Designing a nanobody against a PemK/MazF family toxin

A lysine on a loop of the target stood out at this site, surrounded by acidic, aromatic and aliphatic side chains from the starting binder. The target was a type II toxin-antitoxin system PemK/MazF family toxin from a Candidatus Pacearchaeota archaeon, and the binder was a nanobody (VHH) of 118 residues. Every structure and binding outcome described here was computed, not measured.

Target sequence: MKKEYHKGEVIISHFPFSNLKSSIKRPAVVIANLKGEDLILCQITSKSHISDPYQINLGINDFSEGGLKRESFIKPSIIFTIRKSLILYYAGKVSEKKIKEVEEKICEIICG

Starting nanobody: QVQLVQSGGGLVQAGGSLRLSCAASVRISSLPDIGWYRQAPGKQRELVADIDNDGITDYADSGKGRFTISRDNAKNTVYLQMNRLKPEDTAVYYCHAIVPGSPAKFAWGQGTQVTVSS

Computed backbone of the complex, before any changes:
């Protein structure tokens, strides 16, 4: 298990803010590694059915290392903080281009 | 090294059922995910179903409602029950697992042919 996580890394973790014994698992991309035990994450989903103007496609070629099982979507509008202890495994890392795209979309949402 | 040994499969008439099995060389409770992919002739390998170490399942649309993944920790085996089979389900089916690592990696079984005749 990794001790430190960096922006652009993709992890699988338990769903935050629900029952901590929850068996629900979700992928997410690290937006910030807060010092200590917490990370700021942006949700990833395999579902892209609603016209979400902020979602970002995450395909096989968008990973510089590792990957996910299915074509997926990053949802910059869904941001949360978790403890590192909720992380189940490290799945990979998105390209520098992809993480900049995510950051820009988050800024668009917050500043817009 | 995680090894996945598959069994089951074969020829079945449309509407029939098959159960695929996959035995792991490590405790399946230690694997974050284990499940099945399939590859039809001329197509890319696609997810069919998986089950995580908490028992949560995920199914591809193509088999949803017809396929059921389950596991037996005592036998160290995962199963794919396929009901109401259609000719389009004809493919080589591969067991796969997520192996812990940095990053995590995939392990694959040897493949099992499933053929569904009209």

Residues are numbered sequentially along each chain, not by an antibody scheme. The lysine, K69, formed salt bridges with the binder's D33 and D50 and lay against its H96, I98 and F106. The target's K25 and R70 paired with aspartates in CDR2, while its Y89 met both CDR1 and CDR3. Each step tested a mutation on the template, meaning the best design up to that point.

1. The first mutation was I to Y at position 98, in CDR3, where the isoleucine rested against the target's K69 and Y89. Carrying this tyrosine, the binder was predicted to attach less firmly, and the template was kept. The variant could not be placed reliably on the target, so its contacts were unknown. A large ring may simply have been too bulky for the space.

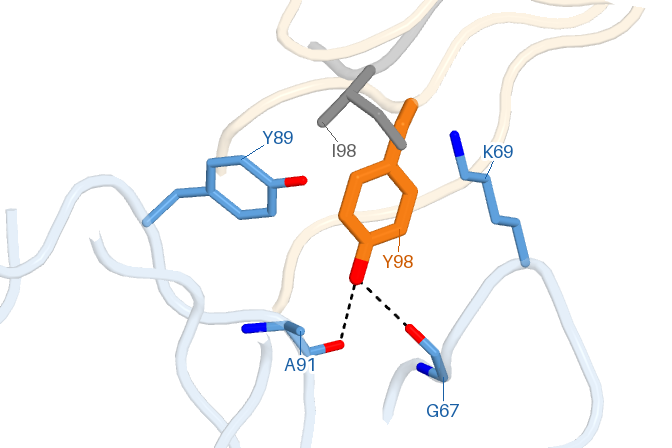
I to Y at position 98, with the old side chain in gray, the new one in orange, and the target's G67, K69, Y89 and A91 in blue. In every panel, a dashed line is a polar contact in that particular model; only those that persist from model to model count as bonds in the text.

2. Next came P to H at position 32, in CDR1, where the proline lay against the target's Y89. With histidine, the modelled association improved greatly, and this variant became the template. H32 touched the same tyrosine, so the gain involved no new partner. Its flat ring may have suited Y89 better, or removing proline may have let the loop settle differently.

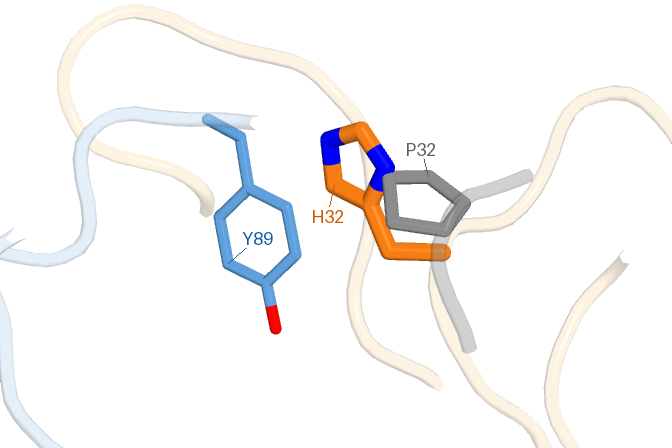
P to H at position 32, beside the target's Y89.

3. This step changed D to Y at position 54, in CDR2. The aspartate had paired with the target's K25 at the start, but had no consistent partner in the current template. When the binder took on tyrosine, its predicted engagement was preserved, and the template stayed as it was. Y54 lay against the target's L88, while the binder's P103 lost contact with the target's A91. The gain and the loss may have offset each other.

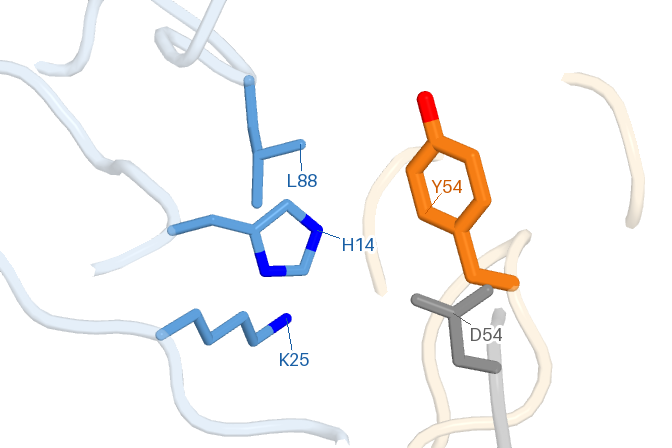
D to Y at position 54, with the target's H14, K25 and L88.

4. The mutation D to R at position 50, in CDR2, replaced a salt-bridge partner of the target's K69. The computed verdict was an impaired binder, and aspartate stayed. R50 found no lasting contact, and the bridge from the binder's D33 to K69 also disappeared. A positive side chain probably repelled the lysine and disturbed its surroundings.

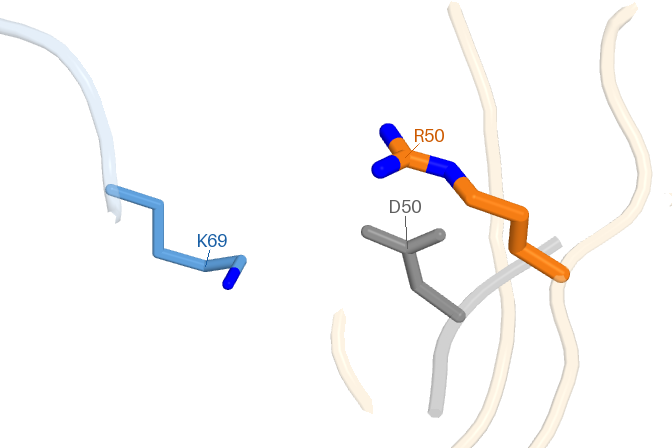
D to R at position 50, near the target's K69.

5. In CDR3, G to F at position 101 altered a residue that only grazed the target's Y90. The predicted outcome was a less stable complex, so the mutation was dropped. F101 made no regular contact with the target, and the binder's D33 and D50 lost their salt bridges to K69. The loop may have needed glycine's flexibility, with effects that spread across the interface.

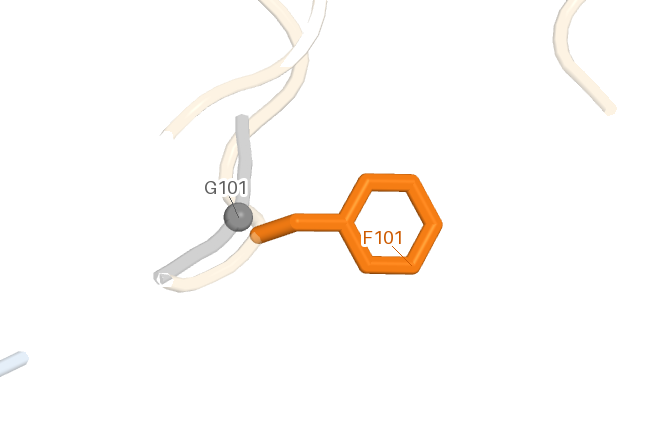
G to F at position 101, with no target residue close enough to be drawn.

6. The neighbouring mutation was S to G at position 102, where the serine brushed the target's K2, E65 and Y90. For this variant, binding was expected to be weaker than the template's, and serine was retained. G102 brushed only Y90, although the binder's Y37 gained contact with the target's R70. These small shifts did not clearly explain the result; a more mobile loop was one possibility.

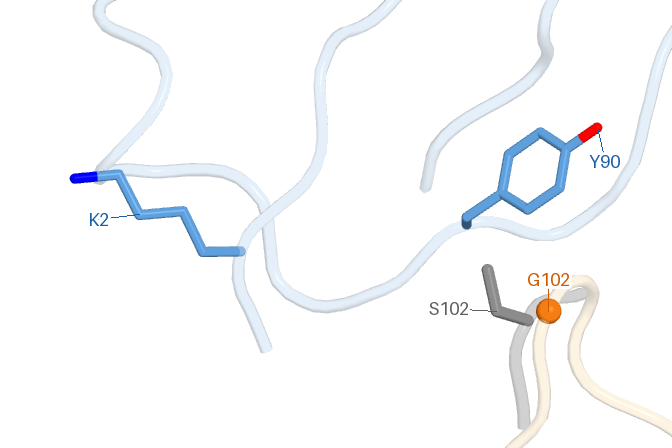
S to G at position 102, with the target's K2 and Y90.

7. Further along CDR3 came P to A at position 103, where the proline sat against the target's E65, G66, Y90 and A91. Carrying alanine, the binder was predicted to attach far less firmly, and the template was unchanged. No dependable bound arrangement emerged. Proline probably both filled this patch and held the loop in shape, and alanine would do neither as well.

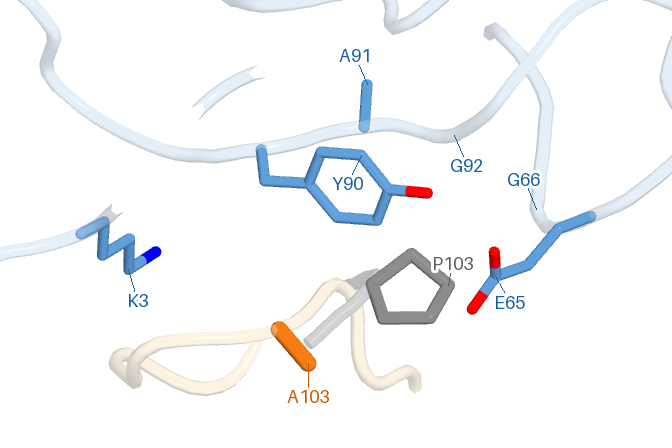
P to A at position 103, with the target's K3, E65, G66, Y90, A91 and G92.

8. This step made the mutation D to Y at position 50, again replacing the aspartate that bridged to the target's K69. With tyrosine, the modelled association seemed to hold, and the template kept D50. Y50 pressed against K69, apparently making up for the lost charge pair. Taken with step 4, this suggested that the position accepted an acid or a neutral ring more readily than a positive charge.

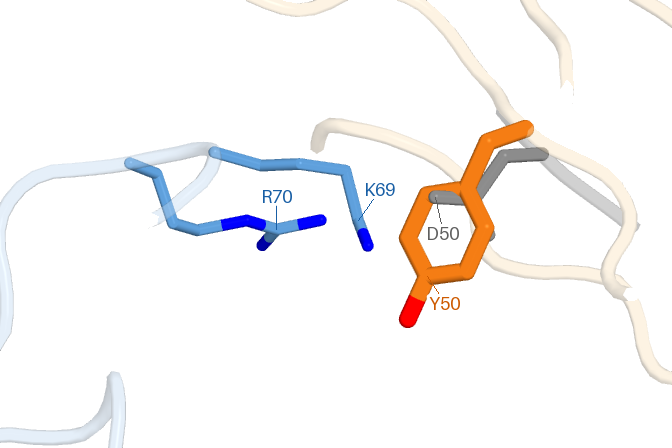
D to Y at position 50, with the target's K69 and R70.

9. Also in CDR2, D to E at position 52 lengthened a side chain that formed a salt bridge with the target's K25. Once the binder took on glutamate, its predicted engagement was impaired, so aspartate remained. E52 kept the bridge. Elsewhere, the binder's D33 gained a hydrogen bond to the target's Y89, and its P103 lost contact with the target's A91. Accommodating the longer acid may have shifted the binder.

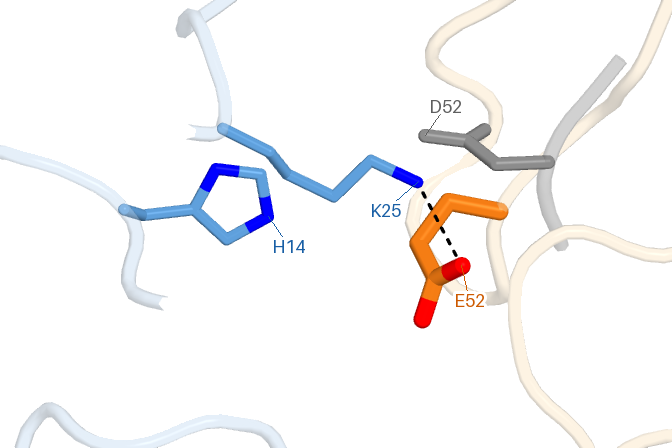
D to E at position 52, with the target's H14 and K25.

10. The mutation H to V at position 32 replaced the ring that lay against the target's Y89. The computed verdict was a severely impaired binder, and histidine stayed. The prediction gave no trustworthy placement from which to read contacts. Since valine, like histidine, lacked proline's backbone constraint, the gain in step 2 probably owed something to the histidine side chain itself.

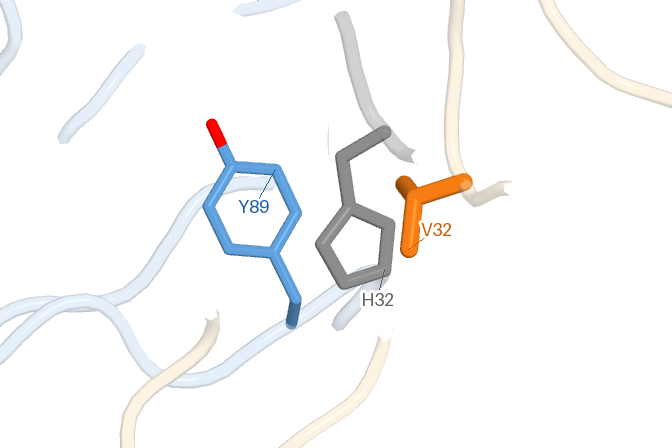
H to V at position 32, beside the target's Y89.

11. Next was A to Y at position 104, in CDR3. The alanine touched the target's Y89, and its backbone formed a hydrogen bond with the backbone of the target's Y90. The predicted outcome was a more stable complex, and the variant became the template, now carrying H32 and Y104. The tyrosine kept alanine's contacts, reached the target's A91 and formed a hydrogen bond to the backbone of its G67. Linking a target strand and loop in this way apparently outweighed the loss of contact between the binder's I98 and Y89.

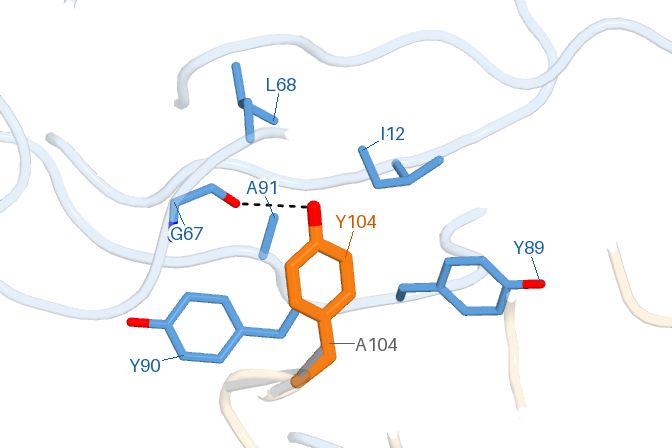
A to Y at position 104, with the target's I12, G67, L68, Y89, Y90 and A91.

12. In CDR1, S to E at position 29 changed a residue with no regular partner on the target. For this variant, binding was expected to be on par with the template's, and the mutation was not carried forward. E29 found no partner either, so the added charge was probably too distant to matter.

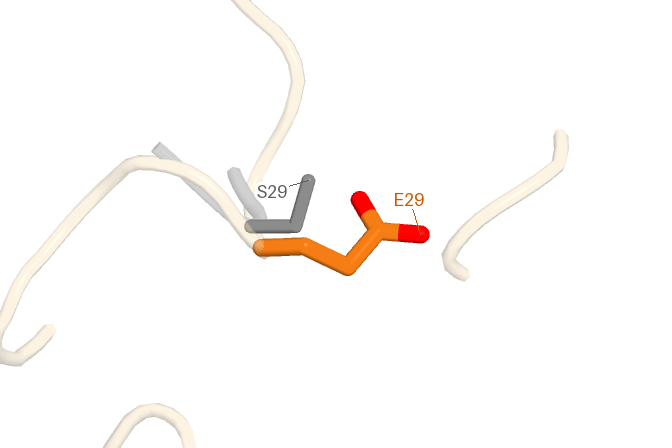
S to E at position 29, with no target residue near enough to be shown.

13. The mutation Y to T at position 104 replaced the side chain that lay against the target's Y89 and A91 and bonded to its G67 backbone. Carrying threonine, the binder was predicted to attach much less firmly, so tyrosine was kept. T104 retained the Y89 contact and the backbone bond to Y90, but was evidently too short to reach A91 or G67.

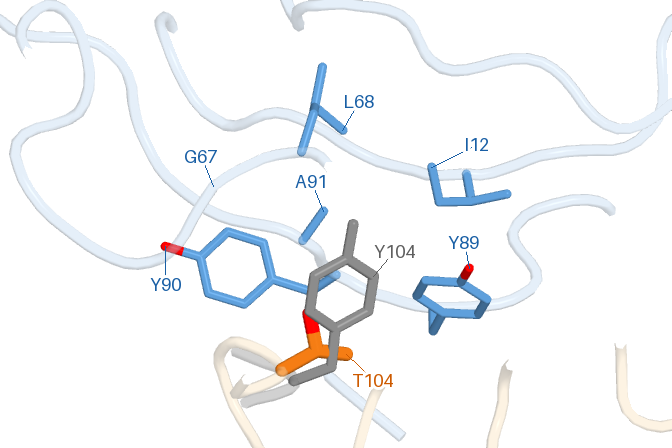
Y to T at position 104, with the target's I12, G67, L68, Y89, Y90 and A91.

14. Then came Y to L at position 104, starting from the same contacts with the target's G67, Y89, Y90 and A91. With leucine, the modelled association deteriorated sharply, and the template again stood. L104 touched Y89 and A91 and kept the backbone bond to Y90, while the binder's F106 gained contact with G67. The hydrogen bond to G67 was gone, however. Hydrophobic bulk alone thus seemed insufficient, although no variant separated the role of tyrosine's hydroxyl from that of its ring.

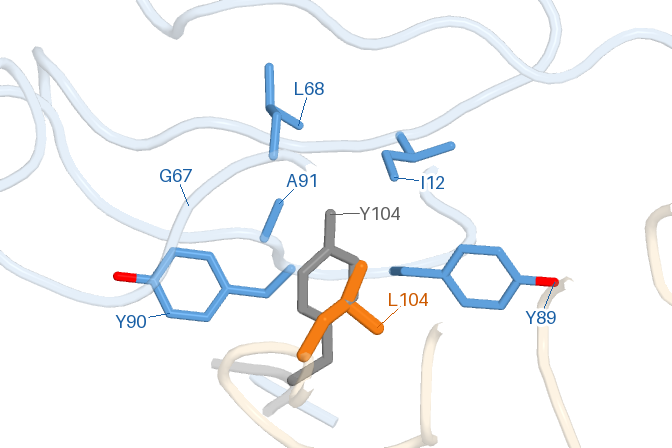
Y to L at position 104, with the target's I12, G67, L68, Y89, Y90 and A91.

15. In CDR1, D to Y at position 33 replaced an aspartate that formed a salt bridge with the target's K69. When the binder took on this tyrosine, its predicted engagement was enhanced, and the variant became the template. Y33 lay against both K69 and Y89 of the target, and the binder's D50 now also pressed against K69. The ring probably covered the lysine's hydrocarbon stem while D50 continued to balance its charge.

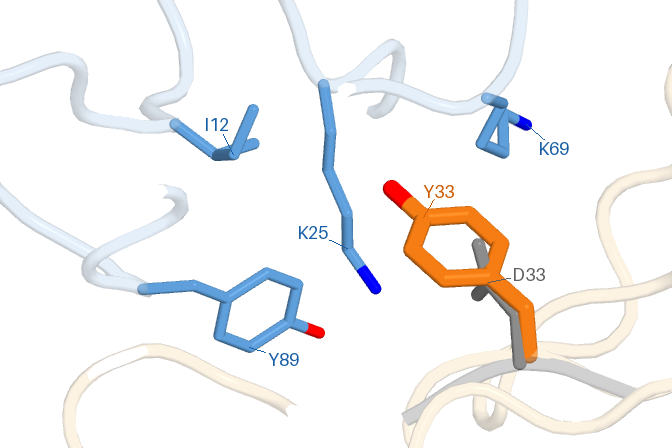
D to Y at position 33, with the target's I12, K25, K69 and Y89.

16. In CDR2, I to E at position 56 changed a residue that only skimmed the target's S23. The computed verdict was an equivalent binder, and isoleucine stayed. E56 made fuller contact with S23, but this apparently added little.

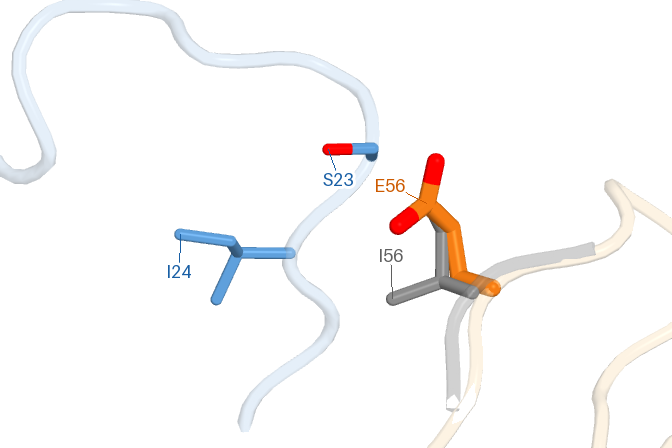
I to E at position 56, with the target's S23 and I24.

The best design overall was the template from step 15, which combined P to H at position 32, D to Y at position 33 and A to Y at position 104. It was predicted to bind far better than the starting nanobody, and its interface was modelled with confidence.

Final nanobody: QVQLVQSGGGLVQAGGSLRLSCAASVRISSLHYIGWYRQAPGKQRELVADIDNDGITDYADSGKGRFTISRDNAKNTVYLQMNRLKPEDTAVYYCHAIVPGSPYKFAWGQGTQVTVSS

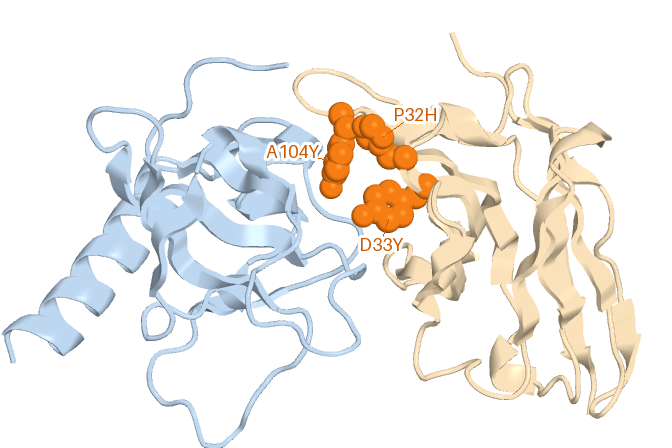
The whole final complex, with the target in pale blue, the binder in pale orange, and the side chains that differ from the start as orange spheres.

The predictions favored a binder that enclosed the target's K69 with both acids and nonpolar surfaces. In the final design, D50 and D58 supplied the salt bridges, Y33 and I98 lay along the lysine, and the framework residue Y37 touched it and bonded to its backbone. The binder's D58 also paired with the target's R70, while its D52, N53 and D54 held the target's K25. Aspartate was preferred to glutamate at position 52, whereas positions 50 and 54 each tolerated tyrosine.

Along the target strand from Y89 to A91, the predictions favored rings on the binder: histidine at 32, tyrosine at 33, proline at 103, and a tyrosine at 104 that could also bond to the backbone of the target's G67. They disfavored arginine at 50 near the target's lysine, bulky aromatics at 98 or 101, and glycine at 102. The largest predicted losses came from valine at 32, alanine at 103, and threonine or leucine at 104, while extra acids at 29 or 56 brought no expected gain.